Mutations at the interface between a nanobody and a GIY-YIG domain-containing protein

The starting design was a 114-residue nanobody that sat with all three CDRs against a GIY-YIG domain-containing protein, covering strands and neighboring helices and loops. All structures and binding effects described here were computed from modelled interfaces, not measured.

Target sequence: MPDKHNLTNSNVNQKVKEQIGVYKLYNSHGGPVRYVGMSDNVKDRLKNHTNDYSYFEVNYCQSERDAYERQGQLFHQHGGKEKLDNKRHPPRPHKRVKCPGCGIHE

Starting nanobody: QVQLVESGGGLVQVGGSLRLSCVVSGSIDGLDLMGWYRQAPGKRREMVADIFLSSSTYYAGSVKGRFTISRDNAKKTSYLQMNNVKPEDTGVYYCRLQNFDEYWGQGTQVTVSS

The predicted pose of the binder on its target:
């Protein structure tokens, strides 16, 4: 059966690549997504979350734009800041990139 | 040892429908992201649709509203329902699995005839 991955420094160091991507964080194996993020180095970024969350998914992306667009879609699909631990809408990498999940003009 | 096997490709008329399936077999370290890509002759391989373990989806703009990706985790299978197909949908369709590594199927030909 496919499972979410244990979010530990050992597991991340062993298995996650230093690549641009998006990630999802969980508190429980069967629970909802709690946090949606992106980074130009998801390996390093996931290690910053090991004390706060227990499980993760990671997906590598082709560019900063691709990662932000995927992050934006995921953020809204999982209920936005109302449902997620994200304190605000994910920030754009620059002004020309737009969130595909909403009409924010920033 | 991991294998991705596509099925369901073939000839379909413009405006018609086709359903592709991809079954994952072998020992795998997760089904984090399953997806479909396509490549037309002389073109680069492009993303068509992705489906996350959470069943969240992401589509290329050119197929949004016409194609639907779904998954059955118990069967380790993803599906691509292609509706209202157009000539530009012609190509080899590859299923993709991404967990910590990336895996590809061998591809299945879809040909849209007028």
């Amino acid at each position: 059966m496919p499972d979410k991955h244990n979010l530990t420094n050992s597991n991340v160091n062993q298995k996650v690549k230093e690549q641009i991507g998006v990630y999802k964080l969980y508190n429980s194996h069967g629970g909802p997504v709690r946090y949606v993020g992106m980074s130009d180095n998801v390996k390093d970024r996931l290690k910053n979350h090991t004390n706060d969350y227990s499980y993760f998914e990671v997906n590598y992306c082709q560019s900063e734009r691709d990662a932000y667009e995927r992050q934006g879609q995921l953020f809204h699909q999982h209920g936005g800041k109302e449902k997620l631990d994200n304190k605000r809408h994910p920030p754009r990498p620059h002004k020309r990139v737009k969130c595909p999940g909403c009409g924010i003009h920033e | 040892q991991v294998q991705l096997v596509e099925s369901g490709g073939g000839l379909v008329q413009v405006g018609g429908s086709l359903r592709l399936s991809c079954v994952v077999s072998g020992s795998i370290d997760g089904l984090d992201l399953m997806g479909w890509y396509r490549q037309a002759p002389g073109k680069r391989r492009e993303m068509v649709a992705d489906i996350f373990l959470s069943s969240s989806t992401y589509y290329a703009g050119s197929v949004k509203g016409r194609f639907t990706i779904s998954r059955d985790n118990a069967k380790k299978t993803s599906y691509l329902q292609m509706n209202n197909v157009k000539p530009e949908d012609t190509g080899v369709y590859y299923c993709r699995l991404q967990n910590f590594d990336e895996y590809w199927g061998q591809g299945t030909q879809v040909t849209v005839s007028s």

Numbering is sequential along each chain and follows no antibody scheme. In CDR1, D29 formed a salt bridge with target K15, and D32 hydrogen-bonded to target H5. In CDR2, D50 paired with target R70, while F52 lay against target K24, N59 and L74. In CDR3, Q98 hydrogen-bonded to target N59, F100 nestled among several target side chains, and D101 paired with target K17. This design was the first lead, and each candidate was made from the current lead.

The first candidate changed Y to F at position 58 in CDR2, where the tyrosine rested against target R70 and Q73. The predicted effect was to strengthen binding, and this became the current lead. F58 kept both contacts and reached target L74. Elsewhere, binder Q98 gained a hydrogen bond to the backbone of target Y60, and binder L53 left target P2. Losing the hydroxyl may have let the ring settle against the nonpolar leucine.

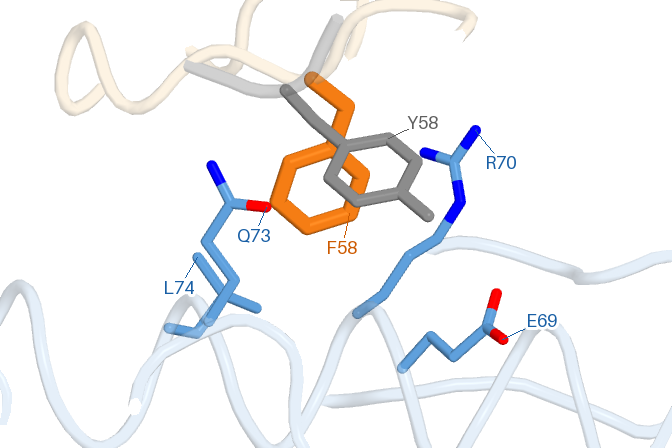
Y to F at position 58 beside target E69, R70, Q73 and L74, with the old side chain gray, the new one orange and target residues blue. Dashes in these pictures mark polar contacts in a single prediction; the description keeps to bonds found in a majority of the models.

Next came T to I at position 57, whose backbone hydrogen-bonded to target Q73 in the current lead. The model indicated a weaker interface. It could not place the variant reliably, and because isoleucine retains the same backbone groups, the earlier contact did not explain the loss.

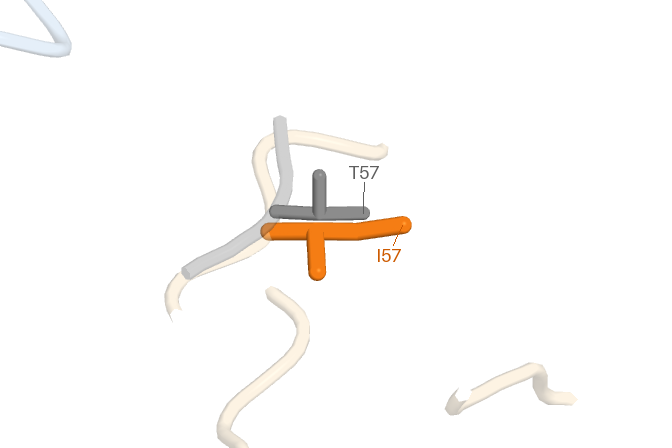
T to I at position 57, with no target residue near enough to draw.

Mutating D to R at position 29 replaced the CDR1 partner of target K15. This binder was predicted to fall far short of the current lead. Its pose was uncertain, but bringing a long, positive side chain near a lysine probably introduced repulsion.

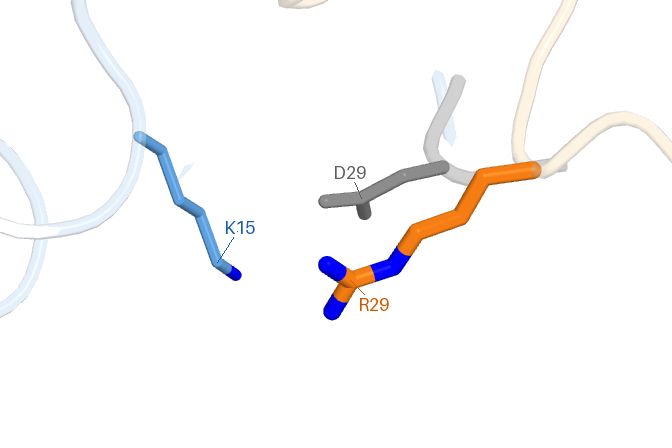
D to R at position 29, with target K15.

Another candidate carried F to N at position 100, where the ring touched target H5, K15, V16, F56 and V58. The computed effect was to weaken binding greatly. No dependable pose emerged; a small polar amide presumably could not fill this largely nonpolar site as the ring had.

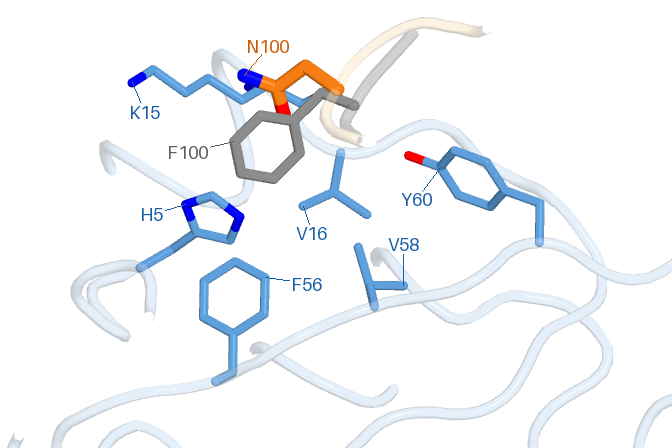
F to N at position 100, overlaid on the earlier pose among target H5, K15, V16, F56, V58 and Y60.

The mutation of D to H at position 50 altered the residue paired with target R70. According to the model, the interface became much weaker. The new contacts were unresolved, but histidine is mostly neutral and would probably not reproduce a carboxylate's attraction to arginine.

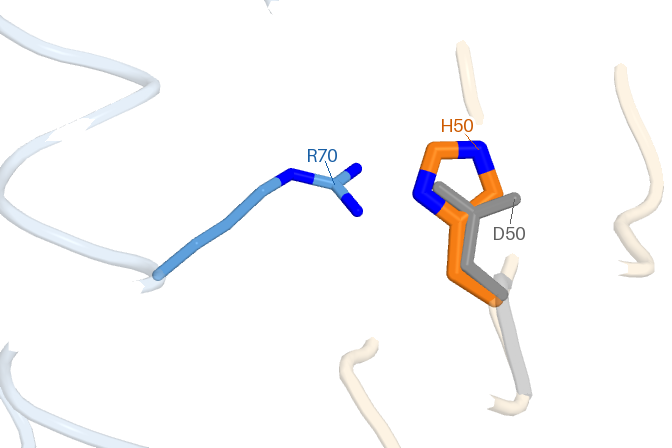
D to H at position 50, overlaid on the earlier pose beside target R70.

In CDR3, N to I at position 99 replaced a residue that only grazed target V58 and Y60. The resulting binder was predicted to underperform the current lead. It had no reliable placement, although a branched side chain may have restricted the loop between binder Q98 and F100.

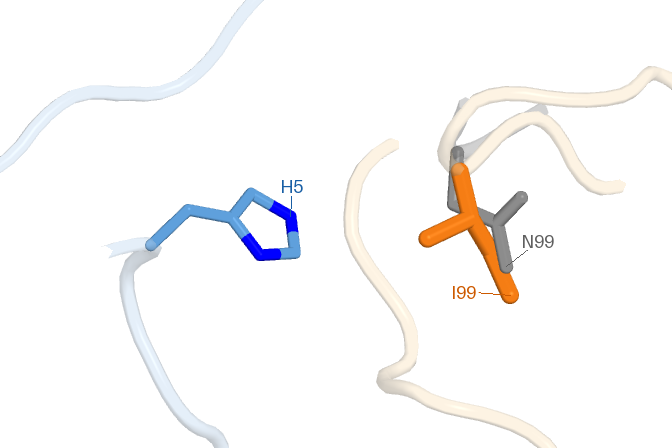
N to I at position 99, with target H5.

One candidate combined D to N at position 32 with Q to N at position 98. D32 had touched and hydrogen-bonded to target H5, while Q98 lay against target N59 and Y60 and bonded to the latter's backbone. Their joint effect was to weaken predicted binding sharply, leaving the pose in doubt. The lost charge, the shorter reach at position 98, or both could have been responsible.

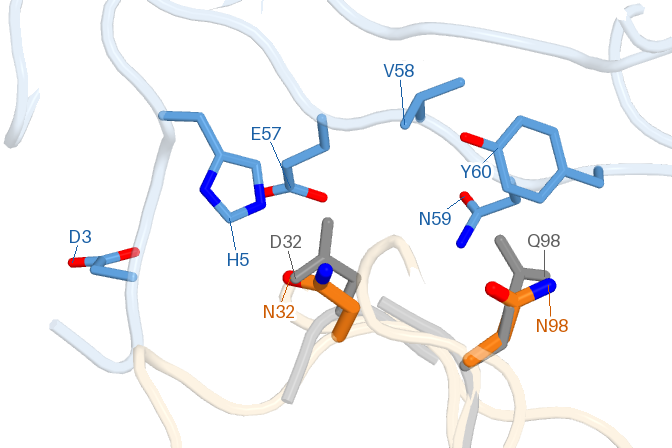
D to N at position 32 and Q to N at position 98, overlaid on the earlier pose near target H5, E57, N59 and Y60.

Q to I at position 98 was then paired with D to I at position 101, replacing the glutamine against target N59 and Y60 and the aspartate bridged to target K17. The model reported a far weaker interface and no trustworthy arrangement. Isoleucine side chains form neither hydrogen bonds nor salt bridges, which could explain the loss, but the two contributions were not separable.

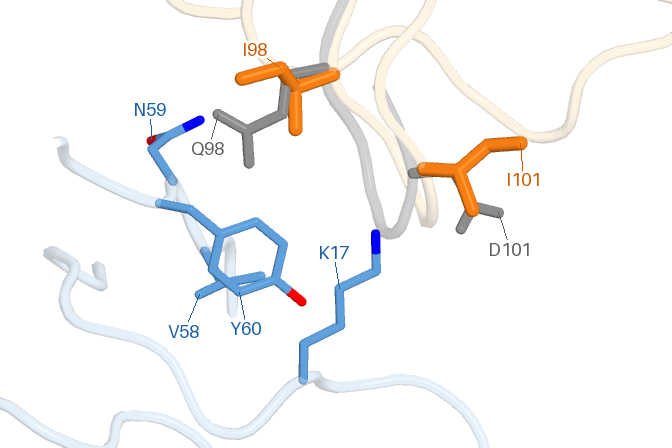
Q to I at position 98 and D to I at position 101, overlaid on the earlier pose near target K17, V58, N59 and Y60.

A single mutation, D to L at position 32, changed the hydrogen-bonding partner of target H5. This binder was expected to bind much less well than the current lead. Its geometry was undetermined, but leucine probably put a nonpolar group where a polar one was needed.

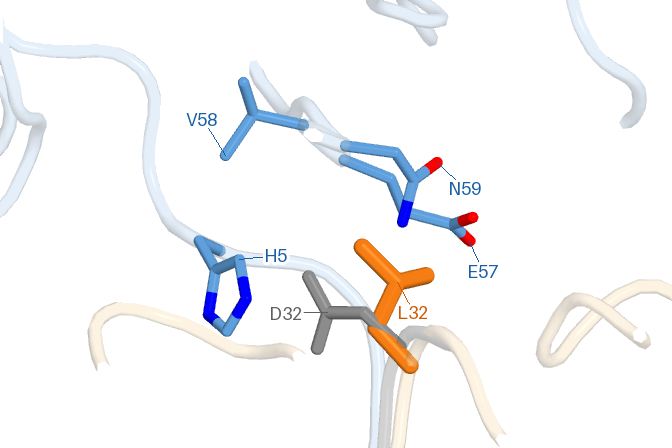
D to L at position 32, overlaid on the earlier pose near target H5, E57, V58 and N59.

The same contact with target H5 was altered by D to Y at position 32. The result was a large drop in predicted binding, without a credible pose. Tyrosine can hydrogen-bond, but its bulky ring likely held the hydroxyl too far out to stand in for aspartate.

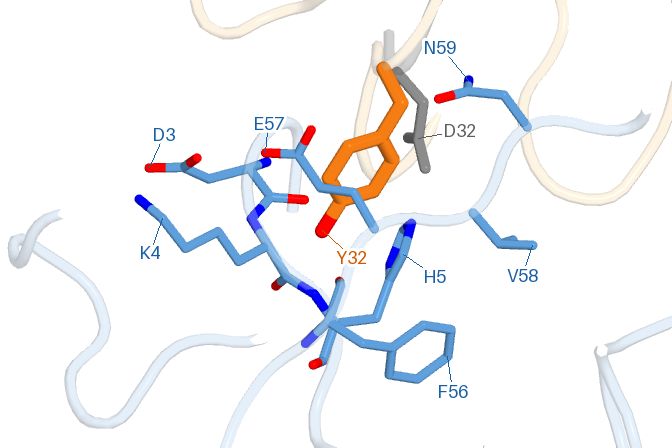
D to Y at position 32, overlaid on the earlier pose near target K4, H5, F56 and E57.

The next candidate joined S to G at position 56 with N to G at position 99. S56 had hydrogen-bonded to target Q77, and N99 had brushed target V58 and Y60. The model indicated a much stronger interface, and both mutations were carried forward. G56 only skimmed target L74, Q77 and H78, as G99 did target Y60. Binder S54 gained a hydrogen bond to target E57, and binder D32 moved against E57 despite their like charges, while binder F100 lost contact with target V16 and V58. Glycine's small size and backbone freedom may have let the loops reseat, though neither mutation could be credited alone.

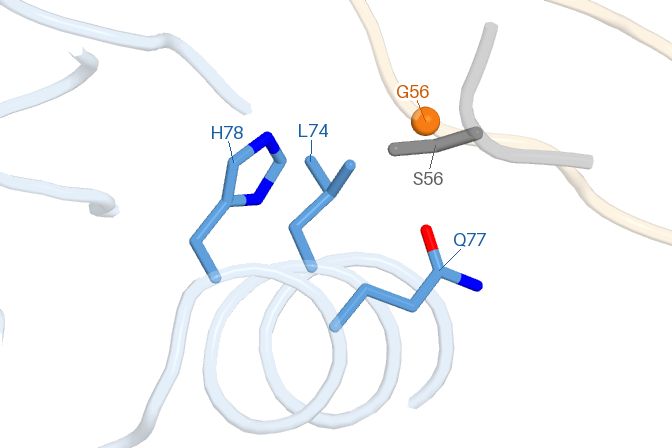
S to G at position 56, with target L74, Q77 and H78.

Mutating D to L at position 50 replaced the aspartate that lay against target R70 and formed a salt bridge with it. The leucine variant was predicted to trail the current lead by a wide margin and could not be positioned with confidence. As with histidine, the missing negative charge was the likely cause.

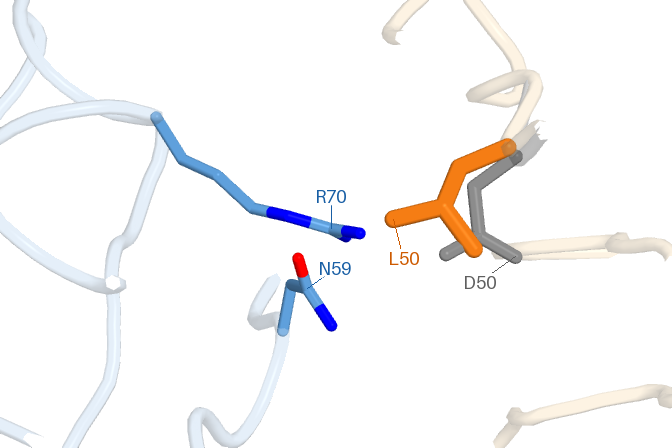
D to L at position 50, overlaid on the earlier pose near target N59 and R70.

In CDR1, L to I at position 31 changed a residue in only glancing contact with target H5. The computed effect was to strengthen binding, making this the current lead. I31 touched H5 just as lightly, but binder F100 regained target V16 and V58. Binder D29 lost its salt bridge to target K15, and binder F52 lost contact with target N59. The benefit was probably indirect, perhaps through better seating of F100.

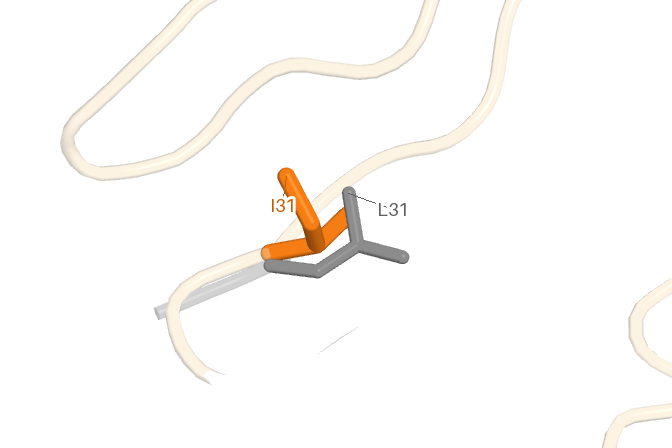
L to I at position 31, with no target residue near enough to draw.

G to R at position 56 followed, at a site lightly touching target L74, Q77 and H78. In the model, the interface weakened greatly and no pose was well supported. Arginine may have been too large for the space beside this target helix, which had accommodated serine and glycine.

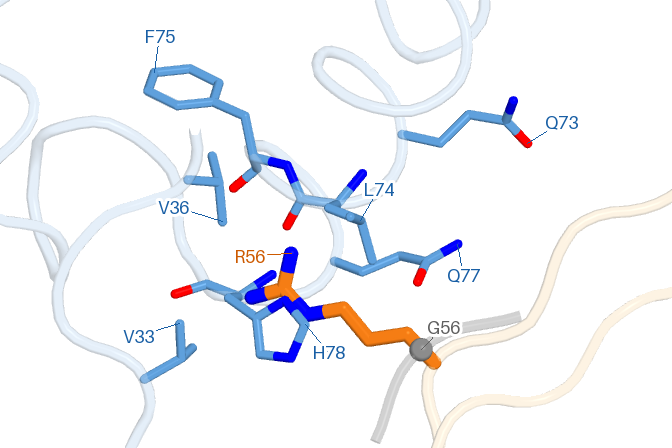
G to R at position 56, overlaid on the earlier pose near target Q73, L74, Q77 and H78.

D to E at position 32 was combined with F to W at position 58. D32 had touched target H5 and E57 and hydrogen-bonded to H5 and the V58 backbone, while binder F58 rested on target R70, Q73 and L74. This binder was predicted to underperform the current lead severely. Its contacts could not be assigned; both side chains grew, and either might have crowded its site.

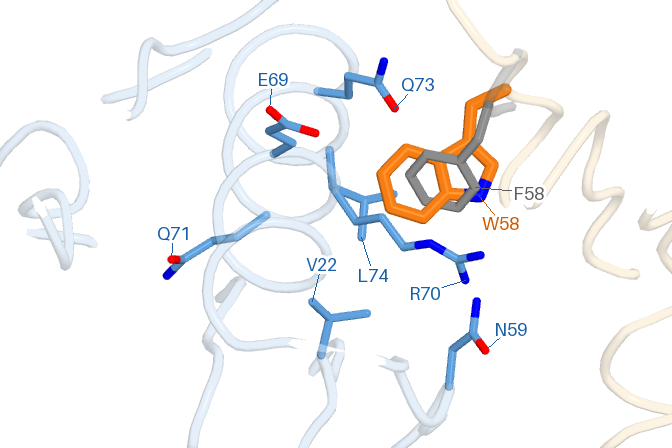
F to W at position 58, with target residues including R70, Q73 and L74.

The mutation of Q to F at position 98 replaced the amide bonded to target N59 and the backbone of target Y60. Its effect was to lower predicted binding steeply. The placement was unreliable, but a phenyl ring cannot make those hydrogen bonds, and its added surface apparently did not compensate.

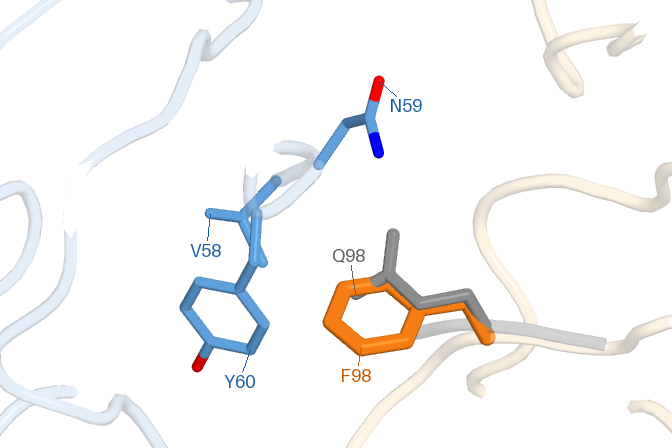
Q to F at position 98, overlaid on the earlier pose near target V58, N59 and Y60.

Within CDR2, D to K at position 50 accompanied F to Y at position 52. D50 had paired with target R70, and F52 had lain against target K24, E57 and L74. The model gave a much weaker interface with no settled geometry. Repulsion between lysine and R70 would fit the other results at position 50, so the tyrosine's own effect remained unknown.

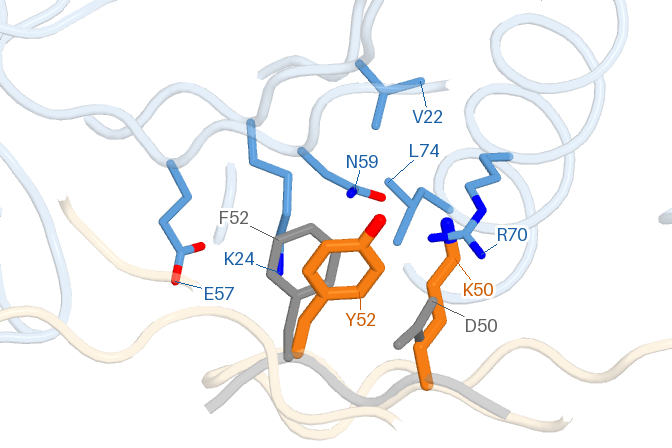
F to Y at position 52 and D to K at position 50, overlaid on the earlier pose near target K24, E57, R70 and L74.

Another candidate carried L to F at position 53, which had no consistent target contact, and Q to V at position 98, which bonded to target N59 and the Y60 backbone. It was expected to bind far more weakly than the current lead, and its orientation was unclear. Losing the glutamine's hydrogen bonds was a plausible cause, although position 53 may have contributed.

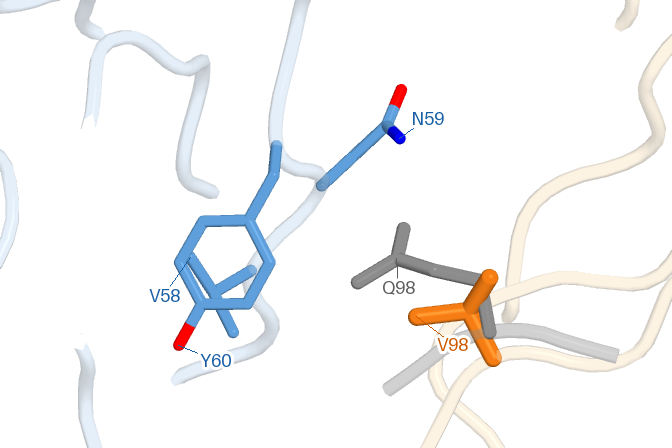
Q to V at position 98, overlaid on the earlier pose near target V58, N59 and Y60.

D to E at position 29 was tested with G to S at position 99. D29 by then had no lasting target contact, and G99 just reached target V58 and Y60. The predicted effect was to weaken binding. E29 found no stable partner and S99 grazed target Y60, while binder F52 regained target N59 and binder Q98 added a hydrogen bond to the backbone of target V58. These contacts did not explain the decline.

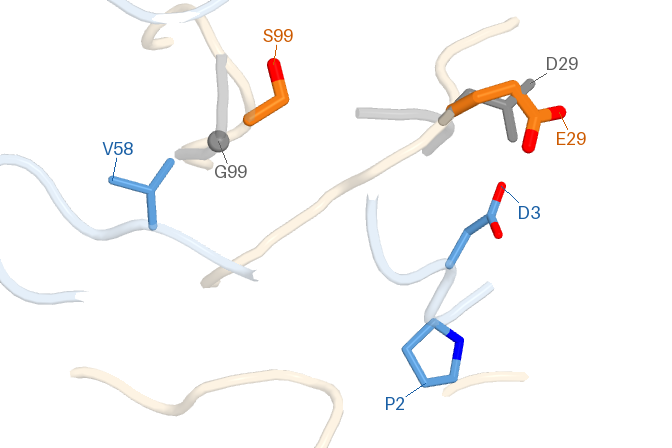
G to S at position 99 and D to E at position 29, with target P2, D3 and V58.

The best design overall carried L to I at position 31, S to G at position 56, Y to F at position 58 and N to G at position 99. Its interface was modelled with confidence, and its predicted binding was far better than that of the starting design.

Final nanobody: QVQLVESGGGLVQVGGSLRLSCVVSGSIDGIDLMGWYRQAPGKRREMVADIFLSSGTFYAGSVKGRFTISRDNAKKTSYLQMNNVKPEDTGVYYCRLQGFDEYWGQGTQVTVSS

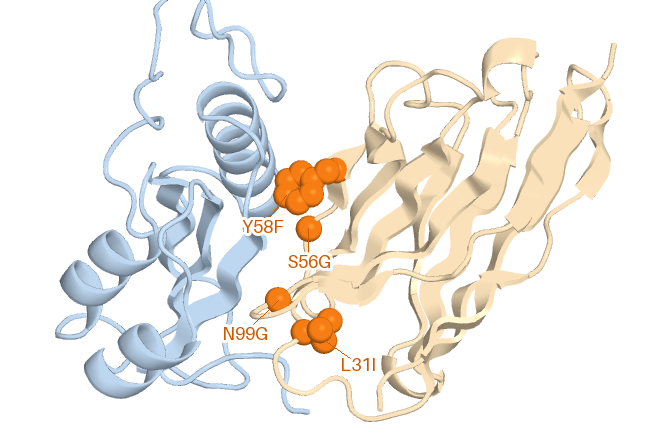
The final complex, with the target pale blue, the binder pale orange and side chains that differ from the start as orange spheres.

Against this target, the predictions favor aromatic packing supported by closely fitted polar contacts. Binder F100 fills the site formed by target H5, K15, V16, F56 and V58. Binder F52 covers target K24, E57 and L74, and phenylalanine is preferred to tyrosine at position 58, against target R70, Q73 and L74. The favored polar residues are aspartate at 50 for target R70, aspartate at 32 for target H5 and the V58 backbone, and glutamine at 98 for target N59 and the Y60 backbone. Binder S54 and S55, which were never varied, add hydrogen bonds to target K24, Y26, E57 and H78 between them.

Around these contacts, the predictions favor isoleucine at 31, threonine at 57, and glycines at 56 and 99, whose benefit was seen only as a pair. They disfavor arginine at 29 or 56, loss of the negative charge at 50, hydrophobic or aromatic replacements at 32 or 98, a branched residue at 99, and a small polar residue in place of the ring at 100.